Substitutions in a nanobody against the thioredoxin-like protein YdbP

The target was YdbP, a thioredoxin-like protein from Sporolactobacillus. Its site consisted mainly of a strand and a helix rich in charged side chains.

Target sequence: MKAIETAEEFKEVTGQPKTVIIKFETTWCPDCKRLNTYVDDIVKDFSFEWFSADRDKFPDLSEKYQVLGIPSLLAFRNGEKTAHLRADDKSPDEIREYLKTIEA

Starting nanobody: QVQLQESGGGLVQPGGSLRLSCAASGSISRILLMGWYRQTPGNQRELVATITSGGRITYADSLKGRFTISRENAENTVYLQMNSLKPEDTAIYYCKYLIQNRNLDVDFYWGQGTQVTVSS

Structure prediction before any mutation:
Amino acid sequence: MKAIETAEEFKEVTGQPKTVIIKFETTWCPDCKRLNTYVDDIVKDFSFEWFSADRDKFPDLSEKYQVLGIPSLLAFRNGEKTAHLRADDKSPDEIREYLKTIEA
Amino acid sequence: QVQLQESGGGLVQPGGSLRLSCAASGSISRILLMGWYRQTPGNQRELVATITSGGRITYADSLKGRFTISRENAENTVYLQMNSLKPEDTAIYYCKYLIQNRNLDVDFYWGQGTQVTVSS
């Protein structure tokens, strides 16, 4: 999963006319580490493009999109957030259920 | 504030049928998915069936053919028709909804559960 390196890159990837999933996380977060043990299997089951974003590196983005908990899985299309799941307390099956409801 | 209430559980003999229903009430914006789960003592809740707002249906492999999920759009209600019931179907059955609020936040809501007991 590619990490977003700049706010300009974030705007570029989320501005596409197709759905992009942004995983907001931090390197020190225990819940983020747990998600990362299985997230790649989930990514393989869906056709979305995925990126990670460090919440601490992008405080303005985190405030703009109200990323209050981590990890969080946000869907974007045409520059707009279309869905937002806090994933810190979700099972792999619940994450899959969320993703099944998102338009590609 | 969302509340889910299951109904239709009870005692039934092997081979019998039950129909569970789950109604959602309260401040409901957009329901994305409705589903049923079940739990036996000492075990985790397991999937029974889900249906999305787009009509995509999923069943647990072991239950396919005996159980049918359906929904009534006008009433925010999901149903589970259970046929050919076996003693191993004895469990607490929970409905679960995935709901998106007007801030696009998505979360899961669970019902209180309804007991299904299959015994002679």

All structures and outcomes here came from computational prediction, and none was measured at the bench. Numbering runs sequentially along each chain, without an antibody scheme, and residues belong to the nanobody unless marked as the target's.

At the start, CDR3 lay along the strand, with Leu104 and Val106 hydrogen bonded backbone to backbone with target His84. CDR1, CDR2, framework Tyr37 and part of CDR3 met the helix. Each step was compared with the incumbent, the best design up to that point.

1. Phe108 to His, in CDR3, ranked worse. The phenyl ring had rested against target Lys90, Glu94 and Glu97. Histidine added a hydrogen bond to the backbone of target Glu94 but left Glu97, and Asp107 lost its salt bridge to target Lys90. The smaller, more polar ring probably covered this patch less well.

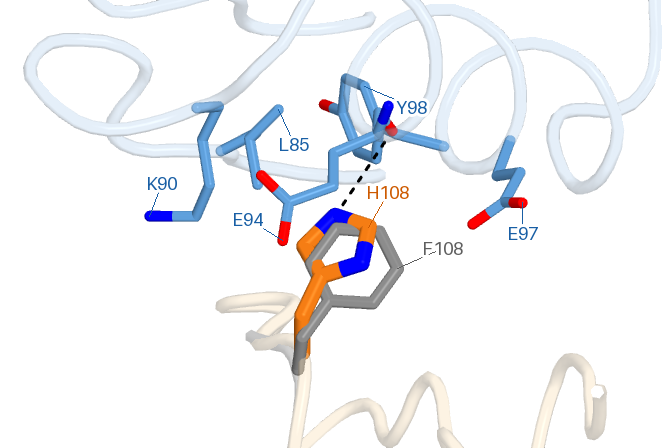
Phe108 to His near target Lys90, Glu94 and Glu97, with the old side chain gray, the new one orange and target residues blue. In every panel, a dashed line is a polar contact in that particular model; the text counts only contacts that most of the models share.

2. Leu33 to Ser in CDR1, with Asn103 to Leu in CDR3, scored above the start and became the incumbent. Serine exchanged leucine's packing against target Glu97 and Thr101 for a hydrogen bond to that glutamate, a natural partner for a hydroxyl. Tyr37 gained contact with target Glu94, and framework Leu47 met target Asp93 through packing and a backbone hydrogen bond. Position 103 only grazed target Lys81 either way, but neither substitution was tested alone.

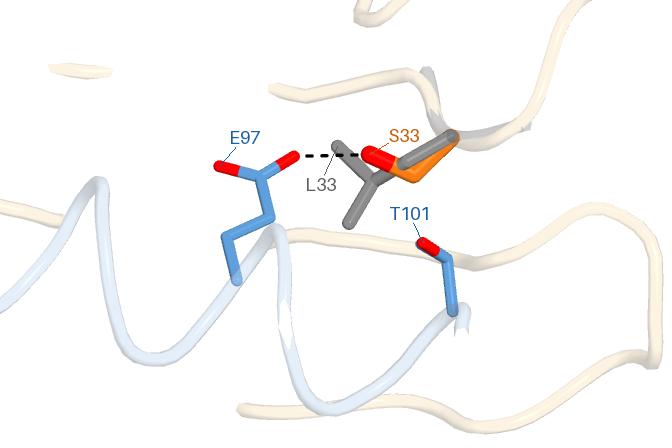
Leu33 to Ser, with target Glu97 and Thr101.

3. Asp105 to Gln, in CDR3, was disfavored by the calculation. Aspartate had only brushed target Lys81 and His84, while glutamine settled against that histidine. However, Ser33 lost its hydrogen bond, Leu47 its backbone bond and Tyr37 its contact with target Glu94, which apparently outweighed the local gain.

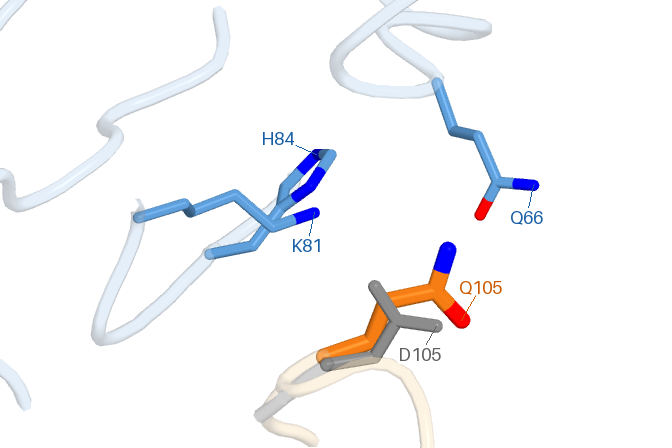
Asp105 to Gln, with target Gln66, Lys81 and His84.

4. With Thr50 to Gln, in CDR2, predicted affinity decreased sharply. Threonine had sat against target Glu97, which the longer glutamine hardly touched. Tyr37 lost its hold on target Glu94 and Glu97, and Leu47 its backbone bond, suggesting that the compact threonine helped seat the helix.

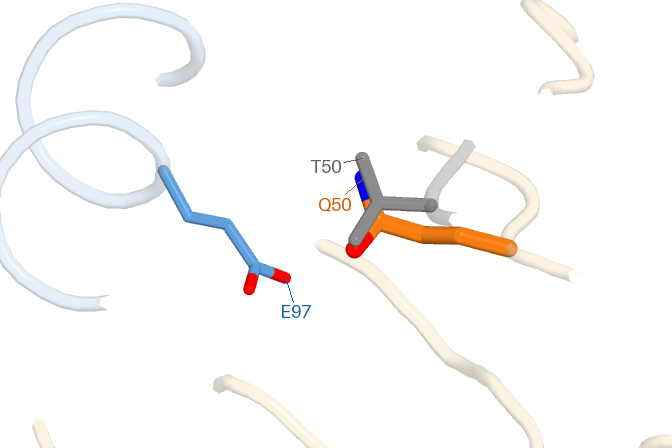
Thr50 to Gln beside target Glu97.

5. Gln100 to Leu, in CDR3, ranked far worse. The amide had hydrogen bonded to the backbone of target Thr82, which a leucine side chain cannot do, and leucine leaned on target Ala83 instead. New salt bridges formed elsewhere, but the hydrogen bonds from Ser33 and Leu47 disappeared.

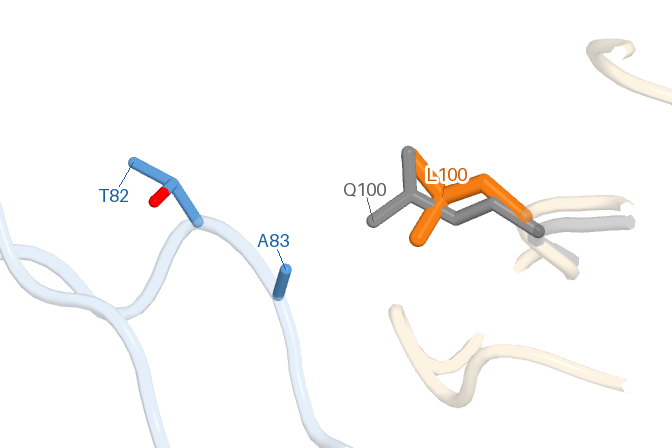
Gln100 to Leu, with target Thr82 and Ala83.

6. Leu98 to Phe, in CDR3, scored far below the incumbent. Leucine had nestled against target Glu97 and Tyr98, whereas the variant could not be placed reliably. The rigid ring may have been the wrong shape for that space.

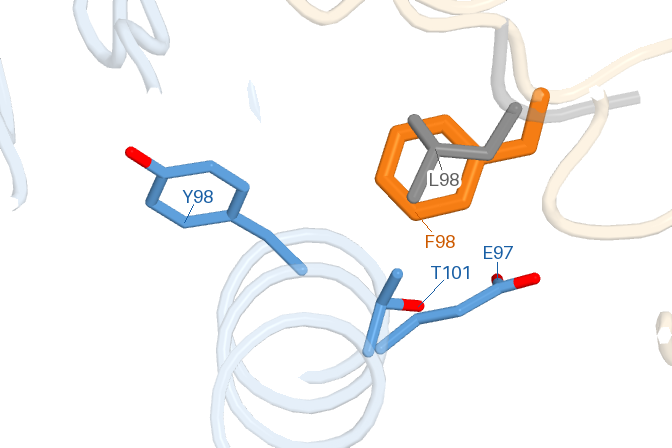
Leu98 to Phe, with target Glu97, Tyr98 and Thr101.

7. Asn101 to Thr and Asp105 to Gln, both in CDR3, made the modelled interaction much weaker. Gln105 again lay against target His84, while Leu47 left target Asp93 and Tyr37 left target Glu94. Position 101 had no lasting target contact in either form, so its part in the drop was unclear.

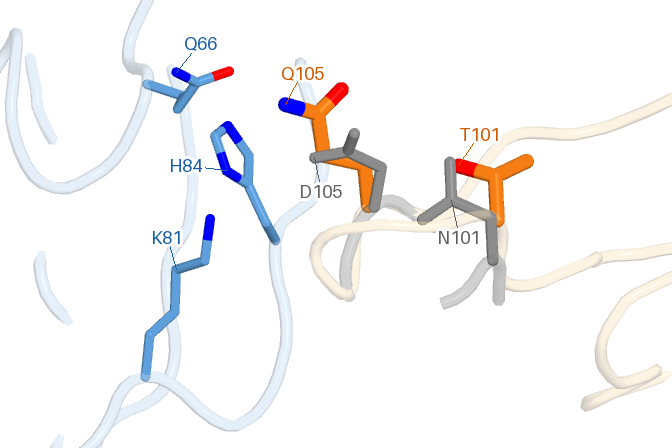
Asp105 to Gln and Asn101 to Thr, with target Gln66, Lys81 and His84.

8. Ser33 to Asp in CDR1, with Leu103 to Gly in CDR3, was strongly disfavored by the calculation. Aspartate replaced the hydrogen bond to target Glu97 with a nearby negative charge, and glycine gave up a faint touch on target Lys81. Tyr37 and Leu47 also lost their hydrogen bonds. Removing a donor to the glutamate was a plausible cause, though it was not isolated.

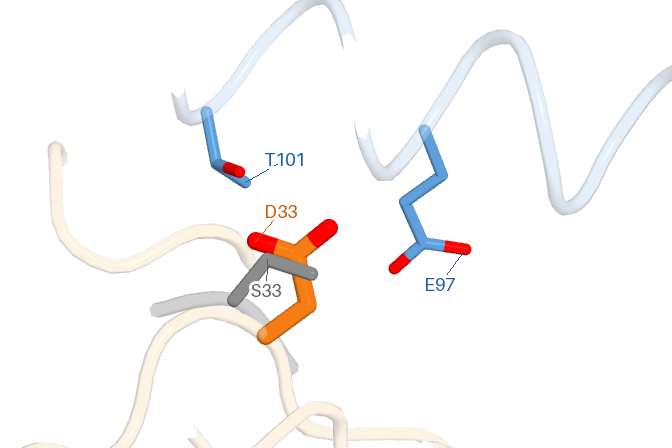
Ser33 to Asp, with target Glu97 and Thr101.

9. Leu32 to Asn in CDR1, with Leu98 to Met in CDR3, ranked far worse. Asparagine still touched target Thr101, and methionine reached it too while keeping target Glu97 and Tyr98. Yet the Ser33 and Leu47 hydrogen bonds were lost, hinting that the pair shifted how the nanobody sat on the helix.

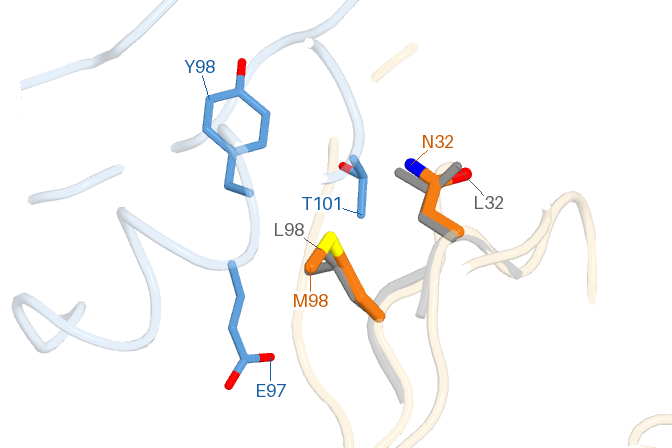
Leu98 to Met and Leu32 to Asn, with target Glu97, Tyr98 and Thr101.

10. After Arg56 to Gln in CDR2 and Phe108 to Tyr in CDR3, predicted affinity decreased. Tyrosine kept the ring's packing and added hydrogen bonds to target Glu97 and the backbone of target Glu94. Glutamine gave up arginine's contact with target Lys100, and Leu47 lost its backbone bond. Either substitution could have been responsible.

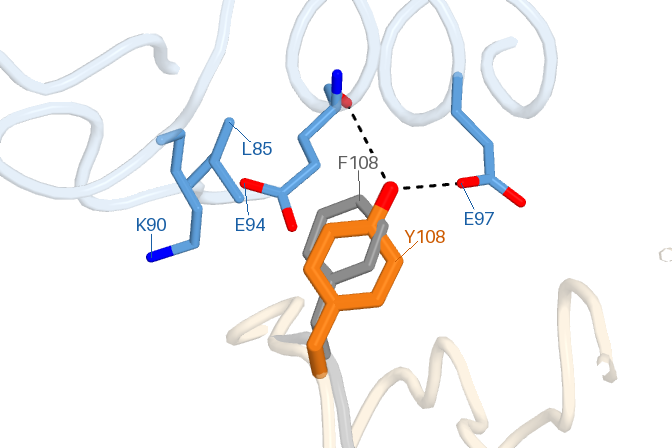
Phe108 to Tyr, with target Leu85, Lys90, Glu94 and Glu97.

11. Leu32 to Tyr, in CDR1, scored far below the incumbent. Leucine had rested on target Thr101, and with tyrosine no dependable binding arrangement emerged. The large ring may have fitted poorly there.

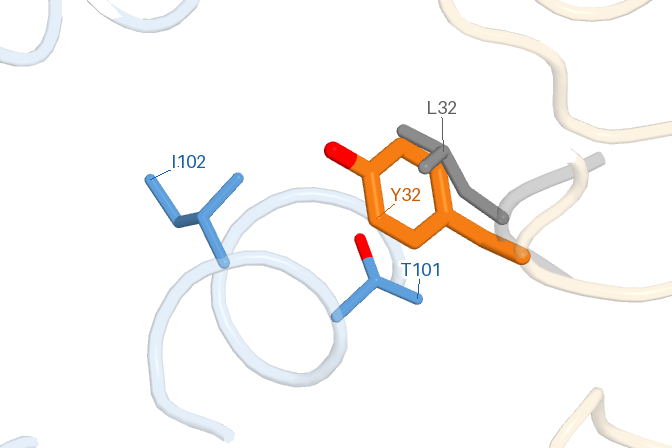
Leu32 to Tyr, with target Thr101 and Ile102.

12. Asp107 to Glu, in CDR3, was favored by the calculation and carried forward. Aspartate had formed a salt bridge with target Lys90, whereas the longer glutamate found no stable partner. Leu98 also lost contact with target Tyr98, and Phe108 with target Glu97. The contacts did not explain the gain.

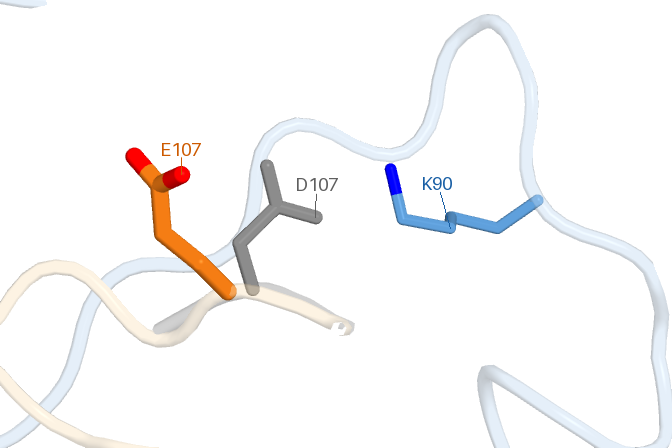
Asp107 to Glu, with target Lys90.

13. Thr52 to Glu in CDR2, with Gln100 to Met in CDR3, weakened the modelled interaction greatly. Position 52 remained at the fringe, near target Lys100. Methionine, like leucine earlier, traded the bond to the backbone of target Thr82 for packing against target Ala83, which may have contributed. Tyr37 and Leu47 lost their hydrogen bonds as well.

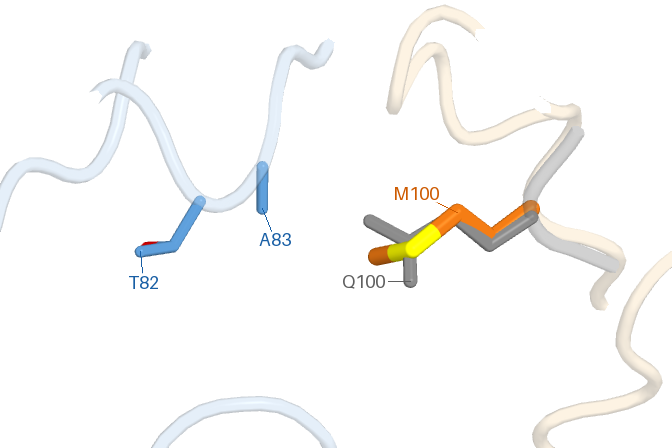
Gln100 to Met, with target Thr82 and Ala83.

14. Ser33 to Asn in CDR1, with Leu98 to Phe in CDR3, ranked far worse. Both replaced residues had contacted target Glu97, and enlarging them left the complex without a trustworthy model. Phe98 had done similar damage alone, so little could be learned about asparagine.

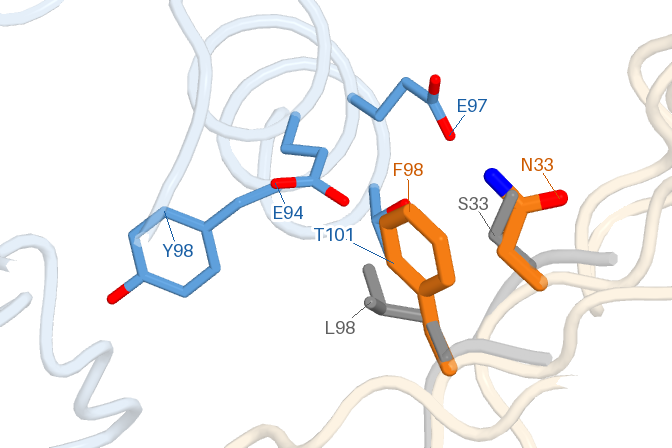
Leu98 to Phe and Ser33 to Asn, with target Glu94, Glu97, Tyr98 and Thr101.

15. With Lys96 to Asp, in CDR3, predicted affinity increased, giving a new incumbent. Lysine had made a salt bridge with target Glu97, and aspartate put a like charge beside it, which would ordinarily be a penalty. Leu98 regained contact with target Tyr98, so the shorter side chain may have eased packing, but the contacts offered only a partial explanation.

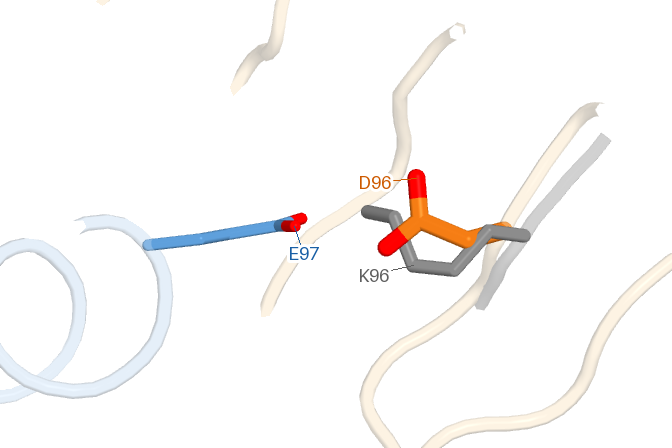
Lys96 to Asp beside target Glu97.

16. Leu98 to Arg and Leu104 to Phe, both in CDR3, were heavily disfavored by the calculation. Leu98 had lain against target Glu97 and Tyr98, and Leu104 against target Lys81 and Thr82. The variant's placement was uncertain. Added bulk or charge may have disturbed the fit, but the two effects could not be separated.

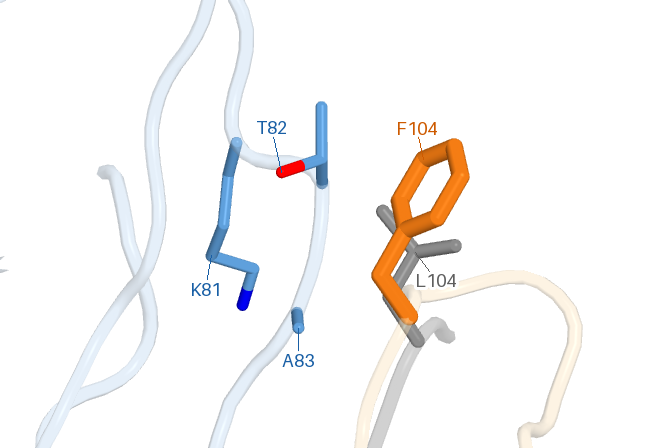
Leu104 to Phe, with target Lys81, Thr82 and Ala83.

17. Asp105 to His, in CDR3, scored about level with the incumbent and was not kept. Histidine packed and hydrogen bonded with target His84, which aspartate had scarcely reached. As with glutamine, closer contact here brought no predicted benefit.

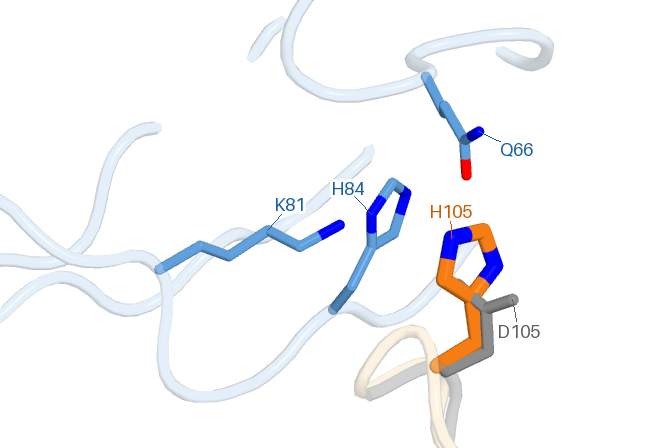
Asp105 to His, with target Gln66, Lys81 and His84.

18. Thr50 to Gly, in CDR2, ranked far worse. It removed the side chain that had touched target Glu97, and no reliable complex was predicted. Together with the glutamine result, this suggested a need for something close to threonine's size and shape.

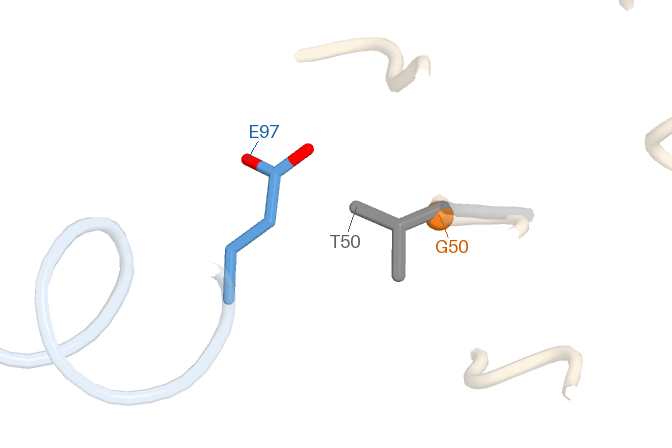
Thr50 to Gly near target Glu97, with the variant laid onto the earlier design's pose.

The best design was the incumbent from step 15, carrying Leu33 to Ser, Lys96 to Asp, Asn103 to Leu and Asp107 to Glu. It ranked far better than the start, and its interface was predicted with confidence.

Final nanobody: QVQLQESGGGLVQPGGSLRLSCAASGSISRILSMGWYRQTPGNQRELVATITSGGRITYADSLKGRFTISRENAENTVYLQMNSLKPEDTAIYYCDYLIQNRLLDVEFYWGQGTQVTVSS

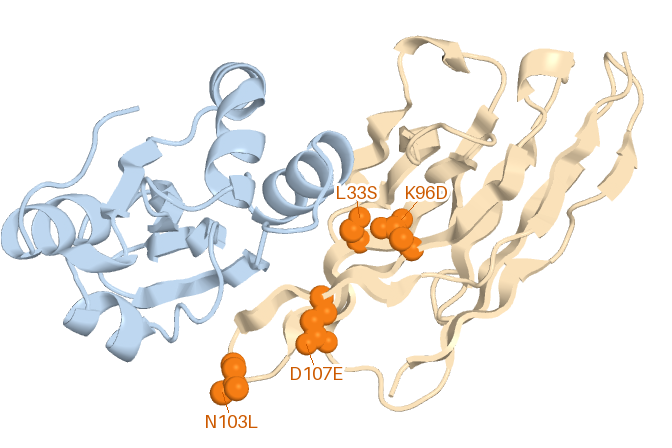
The whole final complex, with the target pale blue, the nanobody pale orange and side chains that differ from the start as orange spheres.

On the helix, the predictions favored surrounding target Glu97 with hydroxyl donors at Ser33 and Tyr37, a compact Thr50 and a leucine at 98. They also favored keeping Leu32 on target Thr101 and Phe108 across target Lys90 and Glu94. The backbone bond from Leu47 to target Asp93 looked like a sign of good seating, since after it appeared, every lower-ranked variant with a reliable model lacked it. On the strand, the favored designs kept Leu104 and Val106 paired with the backbone of target His84, and the Gln100 amide bonded to the backbone of target Thr82.

The calculation disfavored the aromatic rings tried at 32 and 98, histidine at 108, glutamine at 105, a hydrophobic replacement at 100, and lengthening or removing the side chain at 50. It preferred Asp96 and Glu107 even though each gave up a salt bridge, so the fit of the whole interface appeared to matter more than any one charge pair or added contact.